Q: The target is a DUF7344 domain-containing protein from Halobacteria.

Target sequence: MREDASRMAEDTWESLLTAISDPYRRQLLVALLDHNPQDDADLDPLDVVAETERESTVLESELVHNHLPKLDAMEIIRWDRDSGEISTGPEWDEVAPILELIHDHREDLPDGWL

Starting binder: SPMTAEEVKERLLELSEMIENGEDAEEVLEEADEILDDEKEELDEEEELDEEERQVKSIILIFKKMIKMGFGPLGAEMLRIMIQ

Predicted starting complex, target first:
């Protein structure tokens, strides 16, 4: 019971922790919280990265070829490859409560973690 | 008497060990609550926690959420990352 109920969500949470181990993926997920997680508001991931850490075209390439595909495959986000924009995905509501708690406490978390 | 920063860190790492040793989620949550209670008794629930105490409270609240959702091993990993 205890482990079985969480097993359904385990792939999502394990993937989330893997995804947020990278500072740019964390920034993308937090930006979606701030942007209005209730709506399917579209967000340009290049604007998020450029606003905070835009010193490398390598980062932009990793975003398009690693980070966004990974988050999209986990169904935490939807990535529209035609427009380049992202929004919340079908699994967002499953992870949003922990993301919101992390976001709410961000100023108290260790330096550099968000 | 107040817990030192090193005592708090040691108790948080013990939560991680409890998960690794296969302790039940309920026992892990109970220990997490005891750490929070020890902090609160010491402070008398004054209006102002210092920065370190706020950090500990935040880490424990996030950790407890992960445990309640059944993500014990991942919660243990996040504790180690956040404590270092």

A: All structures and changes in binding here are computed, not measured.

Q: Does the binder with Q55L and I62R represent an improvement in predicted binding?

A: No, a large regression, with no reliable pose. In the binder's third helix, Gln55 lies against target Asp108 and Pro110, and Ile62 against Leu101, Ile102 and Leu109. A charge among those leucines and isoleucines is plausibly costly, but the two mutations' effects cannot be separated.

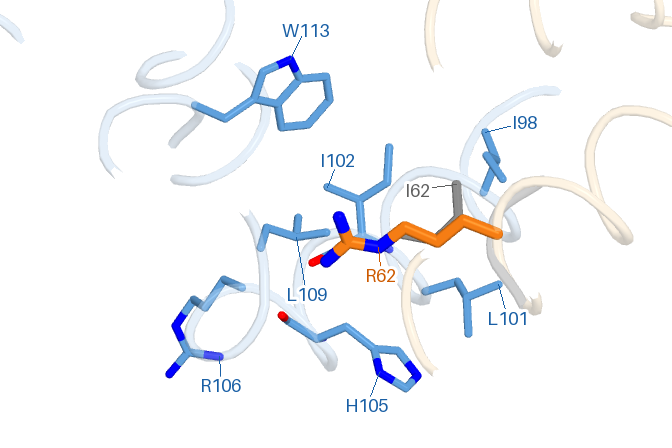
I62R laid onto the earlier pose near target Leu101, Ile102 and Leu109, with the old side chain gray, the new one orange and target residues blue. Only one of the repeated predictions is pictured each time, with dashes for its possible hydrogen bonds; the description keeps to bonds found in a majority of the models.

Q: Might G70F be expected to bind more poorly?

A: Yes, far more poorly, and its placement is uncertain. Binder Gly70 sits in a loop and makes no steady target contact, so contacts don't explain this. The loop may need glycine's flexibility.

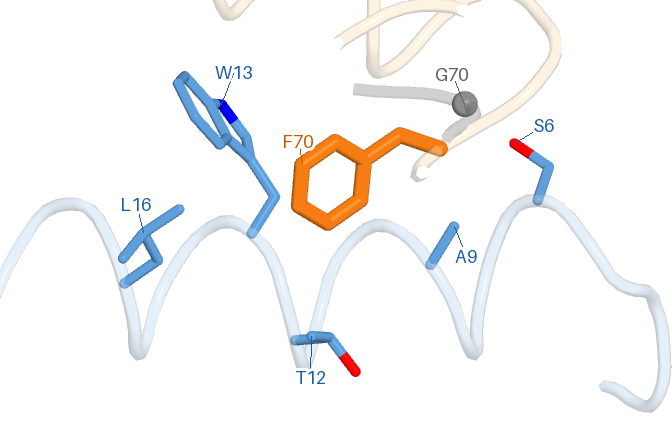
G70F near target Ala9, Thr12 and Trp13.

Q: Relative to the baseline, still the starting design, is K65L a tighter or looser binder?

A: Much looser, as predicted, with no dependable complex. Lys65, in the binder's third helix, rests against target Leu101. Leucine looks a natural partner, but lysine may suit the spot by offering a long hydrocarbon stem while keeping its charge in water.

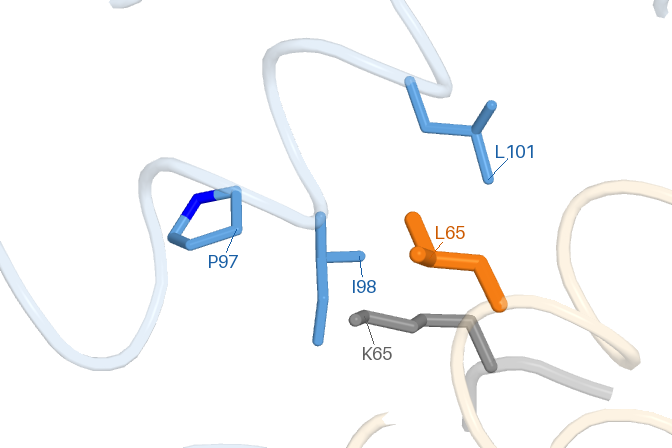
K65L beside target Pro97, Ile98 and Leu101.

Q: How does M69K affect the computed favorability of binding?

A: It drops sharply, and no clear pose emerges. Binder Met69, at the end of the third helix, only grazes target Glu94. Lysine could in principle pair with that acid, and so faint a starting contact leaves the loss unexplained.

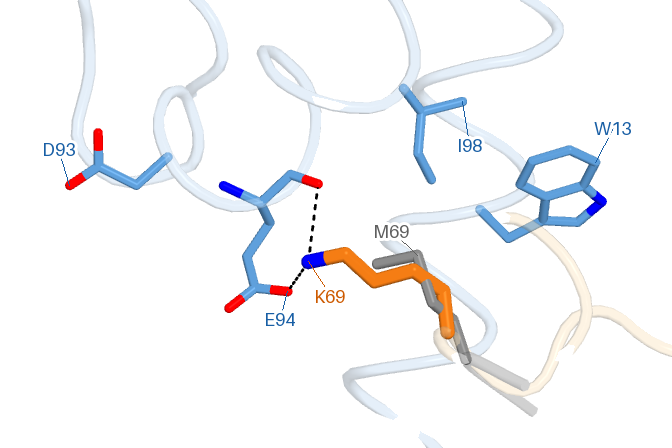
M69K near target Asp93, Glu94 and Ile98.

Q: Is S58D a stronger binder than the baseline?

A: No, it is predicted to be far weaker, without a trustworthy pose. Ser58, in the binder's third helix, nestles against target His105 and hydrogen-bonds to it. Aspartate may spoil that fit and repel the target's nearby Asp108.

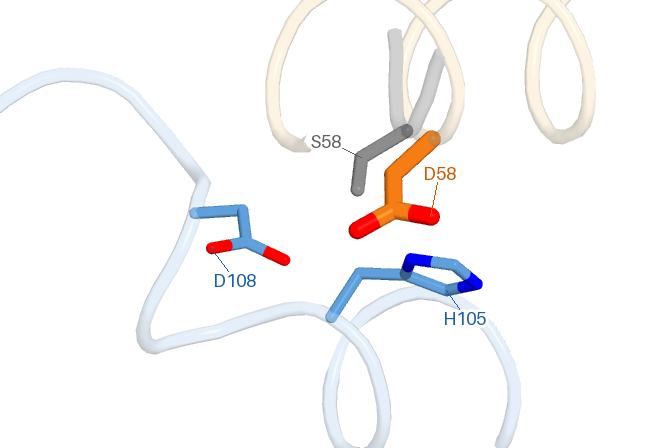
S58D laid onto the earlier pose, with target His105 and Asp108.

Q: Does M82Y improve predicted binding?

A: Yes, and it becomes the baseline. Met82, in the binder's fourth helix, touches target Leu109, Pro110 and Trp113. Tyrosine keeps the last two, whose rings suit an aromatic neighbor. Meanwhile binder Ile59 gains Leu109 and Trp113, and Ile62 gains Trp113, so the benefit may come from repacking nearby.

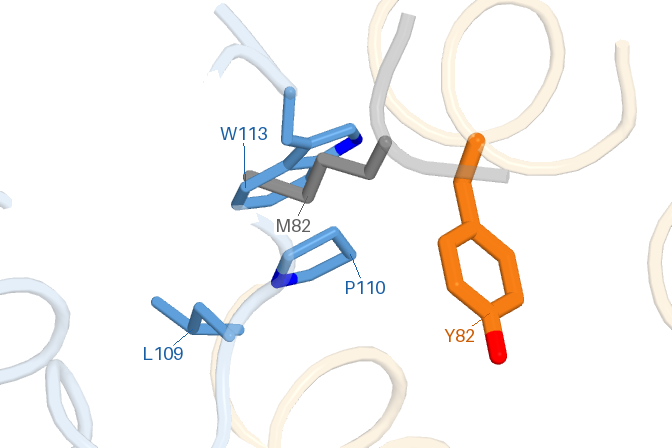
M82Y with target Leu109, Pro110 and Trp113.

Q: Might adding I59F be expected to weaken binding?

A: Yes, greatly, and the binder has no convincing placement. Ile59, in its third helix, now fits against target Leu109 and Trp113. Phenylalanine is also hydrophobic, so shape is the likelier problem.

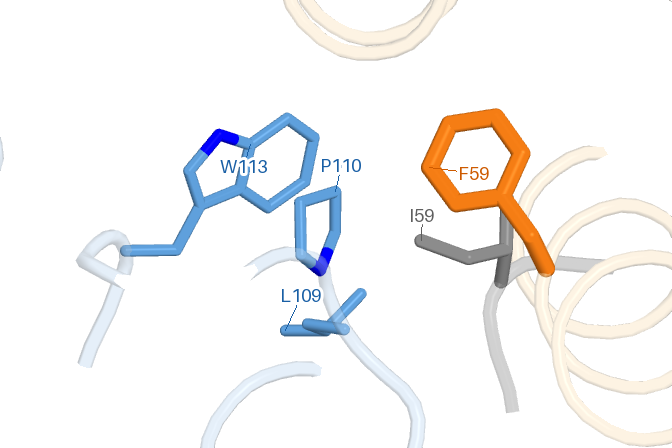
I59F near target Leu109, Pro110 and Trp113.

Q: Is I81L tighter or looser than the baseline?

A: Neither; predicted affinity is about the same, so isoleucine stays. In the binder's fourth helix, Ile81 leans on target Trp113, while leucine only brushes Leu17, Trp113 and Leu114. This position seems to tolerate some change in hydrophobic shape.

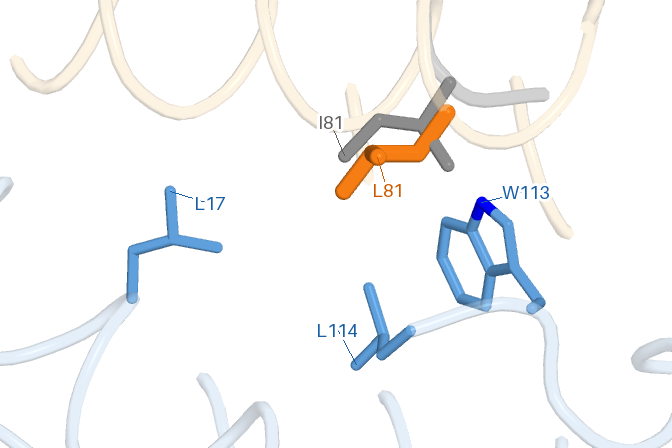
I81L with target Leu17, Trp113 and Leu114.

Q: What does Q55N do to the favorability of binding?

A: It falls steeply in the prediction, leaving the pose unresolved. Binder Gln55 contacts target Pro110 in this baseline. Asparagine keeps the amide but is a carbon shorter and less suited to a helix, so reach or helix stability may suffer.

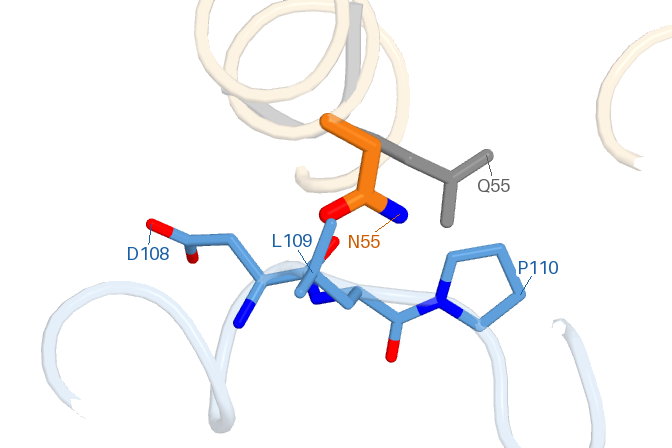
Q55N laid onto the earlier pose near target Asp108, Leu109 and Pro110.

Q: Does M66W bind more strongly than the baseline?

A: No, far more weakly by prediction, with no settled arrangement. Met66, in the binder's third helix, meets target Ile98. A rigid, bulky indole probably cannot fit where flexible methionine does.

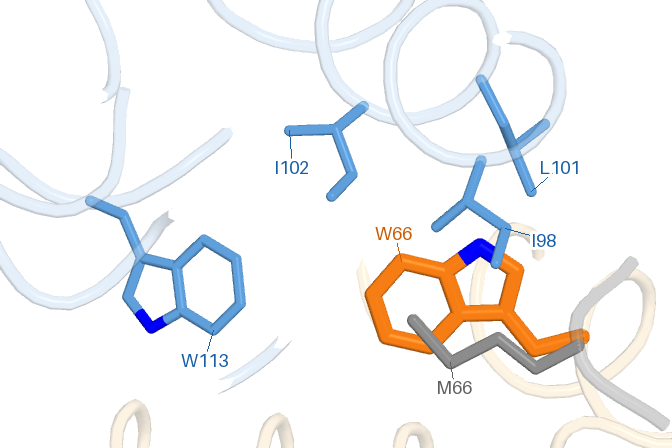
M66W near target Ile98, Leu101 and Ile102.

Q: Are M78I and I81M together an improvement?

A: Yes, a predicted improvement, and both carry forward. In the binder's fourth helix, Met78 touches target Trp113 and Leu114, with a backbone hydrogen bond to Trp113; isoleucine keeps only the packing against Trp113. Position 81 trades Trp113 for Leu114, and binder Ser58 gains Leu109. The pair may fit this hydrophobic surface better, but neither earns the credit alone.

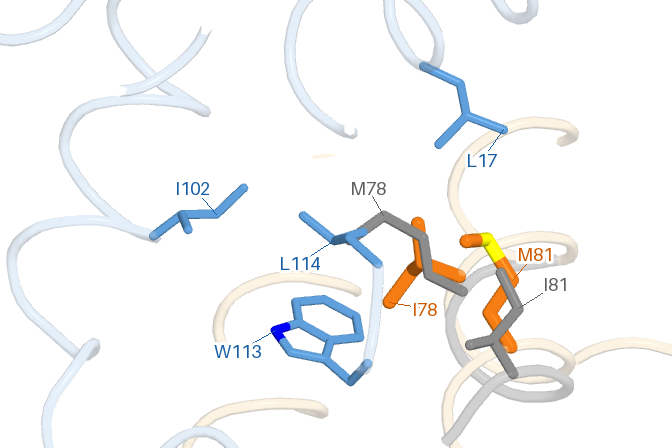
M78I and I81M with target Leu17, Trp113 and Leu114.

Q: Might P73W be expected to bind more poorly than this new baseline?

A: Yes, much more poorly. Pro73, early in the binder's fourth helix, touches target Trp13, while tryptophan spans Glu10, Trp13, Glu14 and Leu17. The binder shifts, gaining contacts with target His105 and Leu17, but its Ser58 loses Leu109 and its Met69 loses Pro97. Proline may help start the helix, which extra contact area cannot make up for.

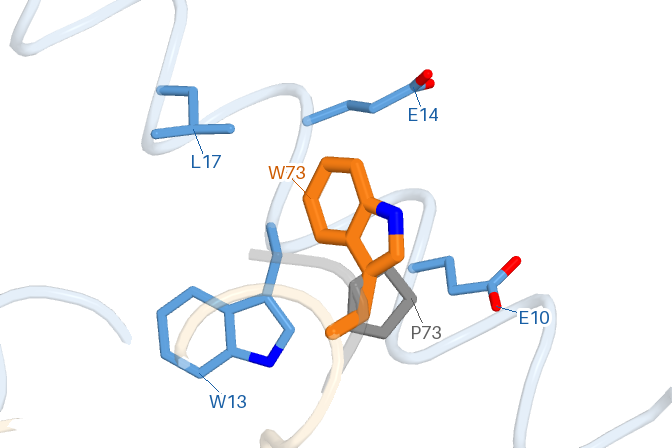
P73W with target Glu10, Trp13, Glu14 and Leu17.

Q: Is the design with R54K and G70Q tighter or looser?

A: Far looser in the model, and it sits differently. Arg54, in the binder's third helix, forms a salt bridge with target Asp108; lysine keeps the contact but loses the bridge. In the loop, Gln70 just skims target Arg2, where glycine had no steady partner. Either mutation could be responsible.

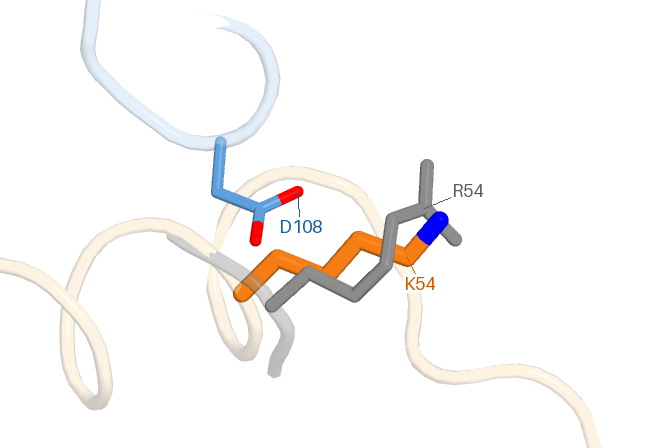
R54K beside target Asp108.

Q: How does I59L affect the computed favorability of binding?

A: It goes down a long way. Binder Ile59 touches target Leu109 and Trp113, but leucine keeps only Trp113. Binder Ser58 also loses Leu109, though it gains a hydrogen bond to Asp108, and Ile62 gains His105. Together with I59F, this suggests that isoleucine's particular branching matters.

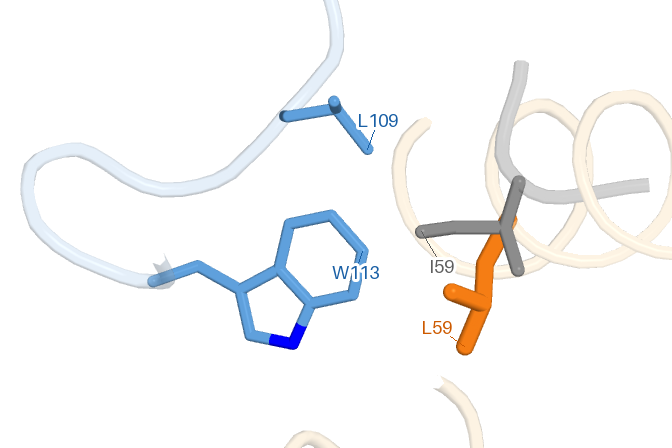
I59L with target Leu109 and Trp113.

Q: Is I62V a stronger binder?

A: No, it is predicted to be much weaker. Binder Ile62 reaches target Leu101, Ile102 and Leu109; the smaller valine reaches Leu101 and His105. The binder moves, losing its Arg54–Asp108 salt bridge, Ser58–His105 hydrogen bond and Gln55–Pro110 contact. New hydrogen bonds to target Asp108 apparently do not compensate. As with arginine, the side chain may be a poor match for this hydrophobic patch.

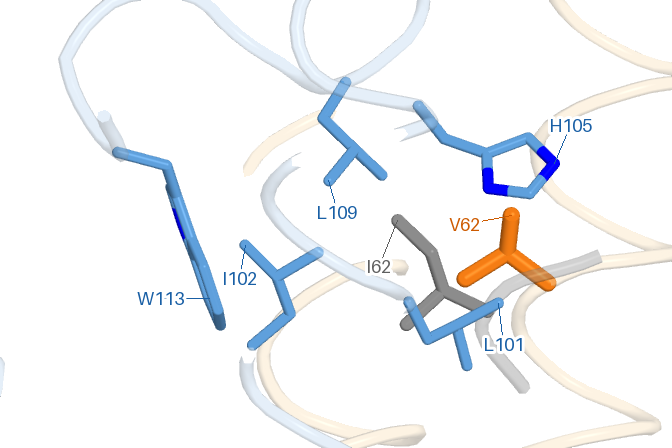
I62V with target Leu101, Ile102, His105 and Leu109.

Q: Does Y82M represent an improvement in predicted binding?

A: Yes, and it becomes the baseline. Binder Tyr82 touches target Pro110 and Trp113, and methionine adds Leu109. The binder resettles: its Leu61 and Ile62 gain His105 and its Glu77 gains Leu17, while Ser58 loses Leu109 and Ile59 loses both Leu109 and Trp113. Since the opposite mutation helped earlier, the preference here probably depends on binder positions 78 and 81, which have changed in between.

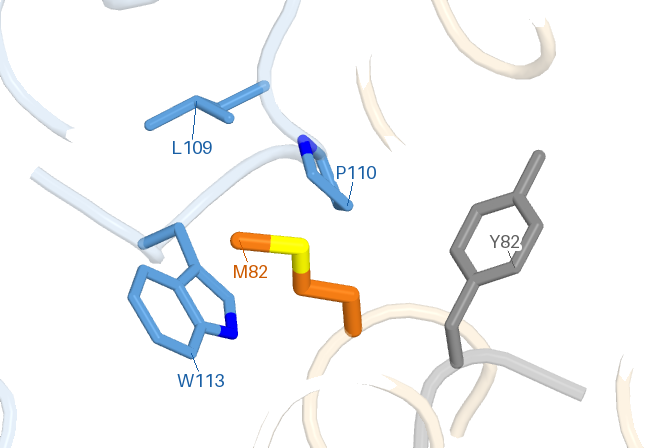
Y82M with target Leu109, Pro110 and Trp113.

Q: Which design is best overall?

A: That last one, which differs from the start only by M78I and I81M. It has a confidently modelled interface and is predicted to bind far better than the starting design.

Final binder: SPMTAEEVKERLLELSEMIENGEDAEEVLEEADEILDDEKEELDEEEELDEEERQVKSIILIFKKMIKMGFGPLGAEILRMMIQ

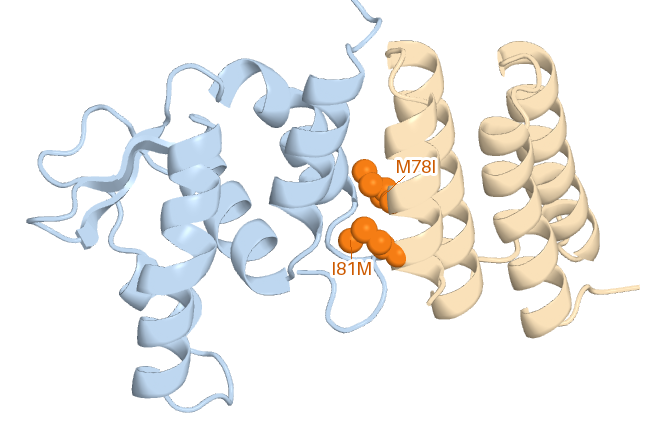
The final complex, with the target pale blue, the binder pale orange and the side chains that differ from the start as orange spheres.

Q: What does this target want from a binder?

A: The predictions favor a largely hydrophobic face on two helices. On the binder's fourth helix, Ile78, Met81 and Met82 surround target Trp113, while Pro73 and Leu74 cover Trp13. On the third, Ile62, Met66 and the stem of Lys65 meet target Leu101, with Met66 and the loop's Phe71 against Ile98.

At the polar edge, they favor keeping binder Arg54 for the salt bridge to Asp108, a small, uncharged Ser58 for His105, and the longer amide of Gln55 for Pro110. Binder Ile59, Met69 and Gly70 also seem worth keeping, though their direct contacts are slight or variable.

They disfavor added aromatic bulk at binder positions 59, 66, 70 and 73, new charges at 58 and 69 and probably 62, and even conservative swaps at 55, 59 and 62. The room for predicted gains lies at 78, 81 and 82, whose hydrophobic side chains are best chosen together.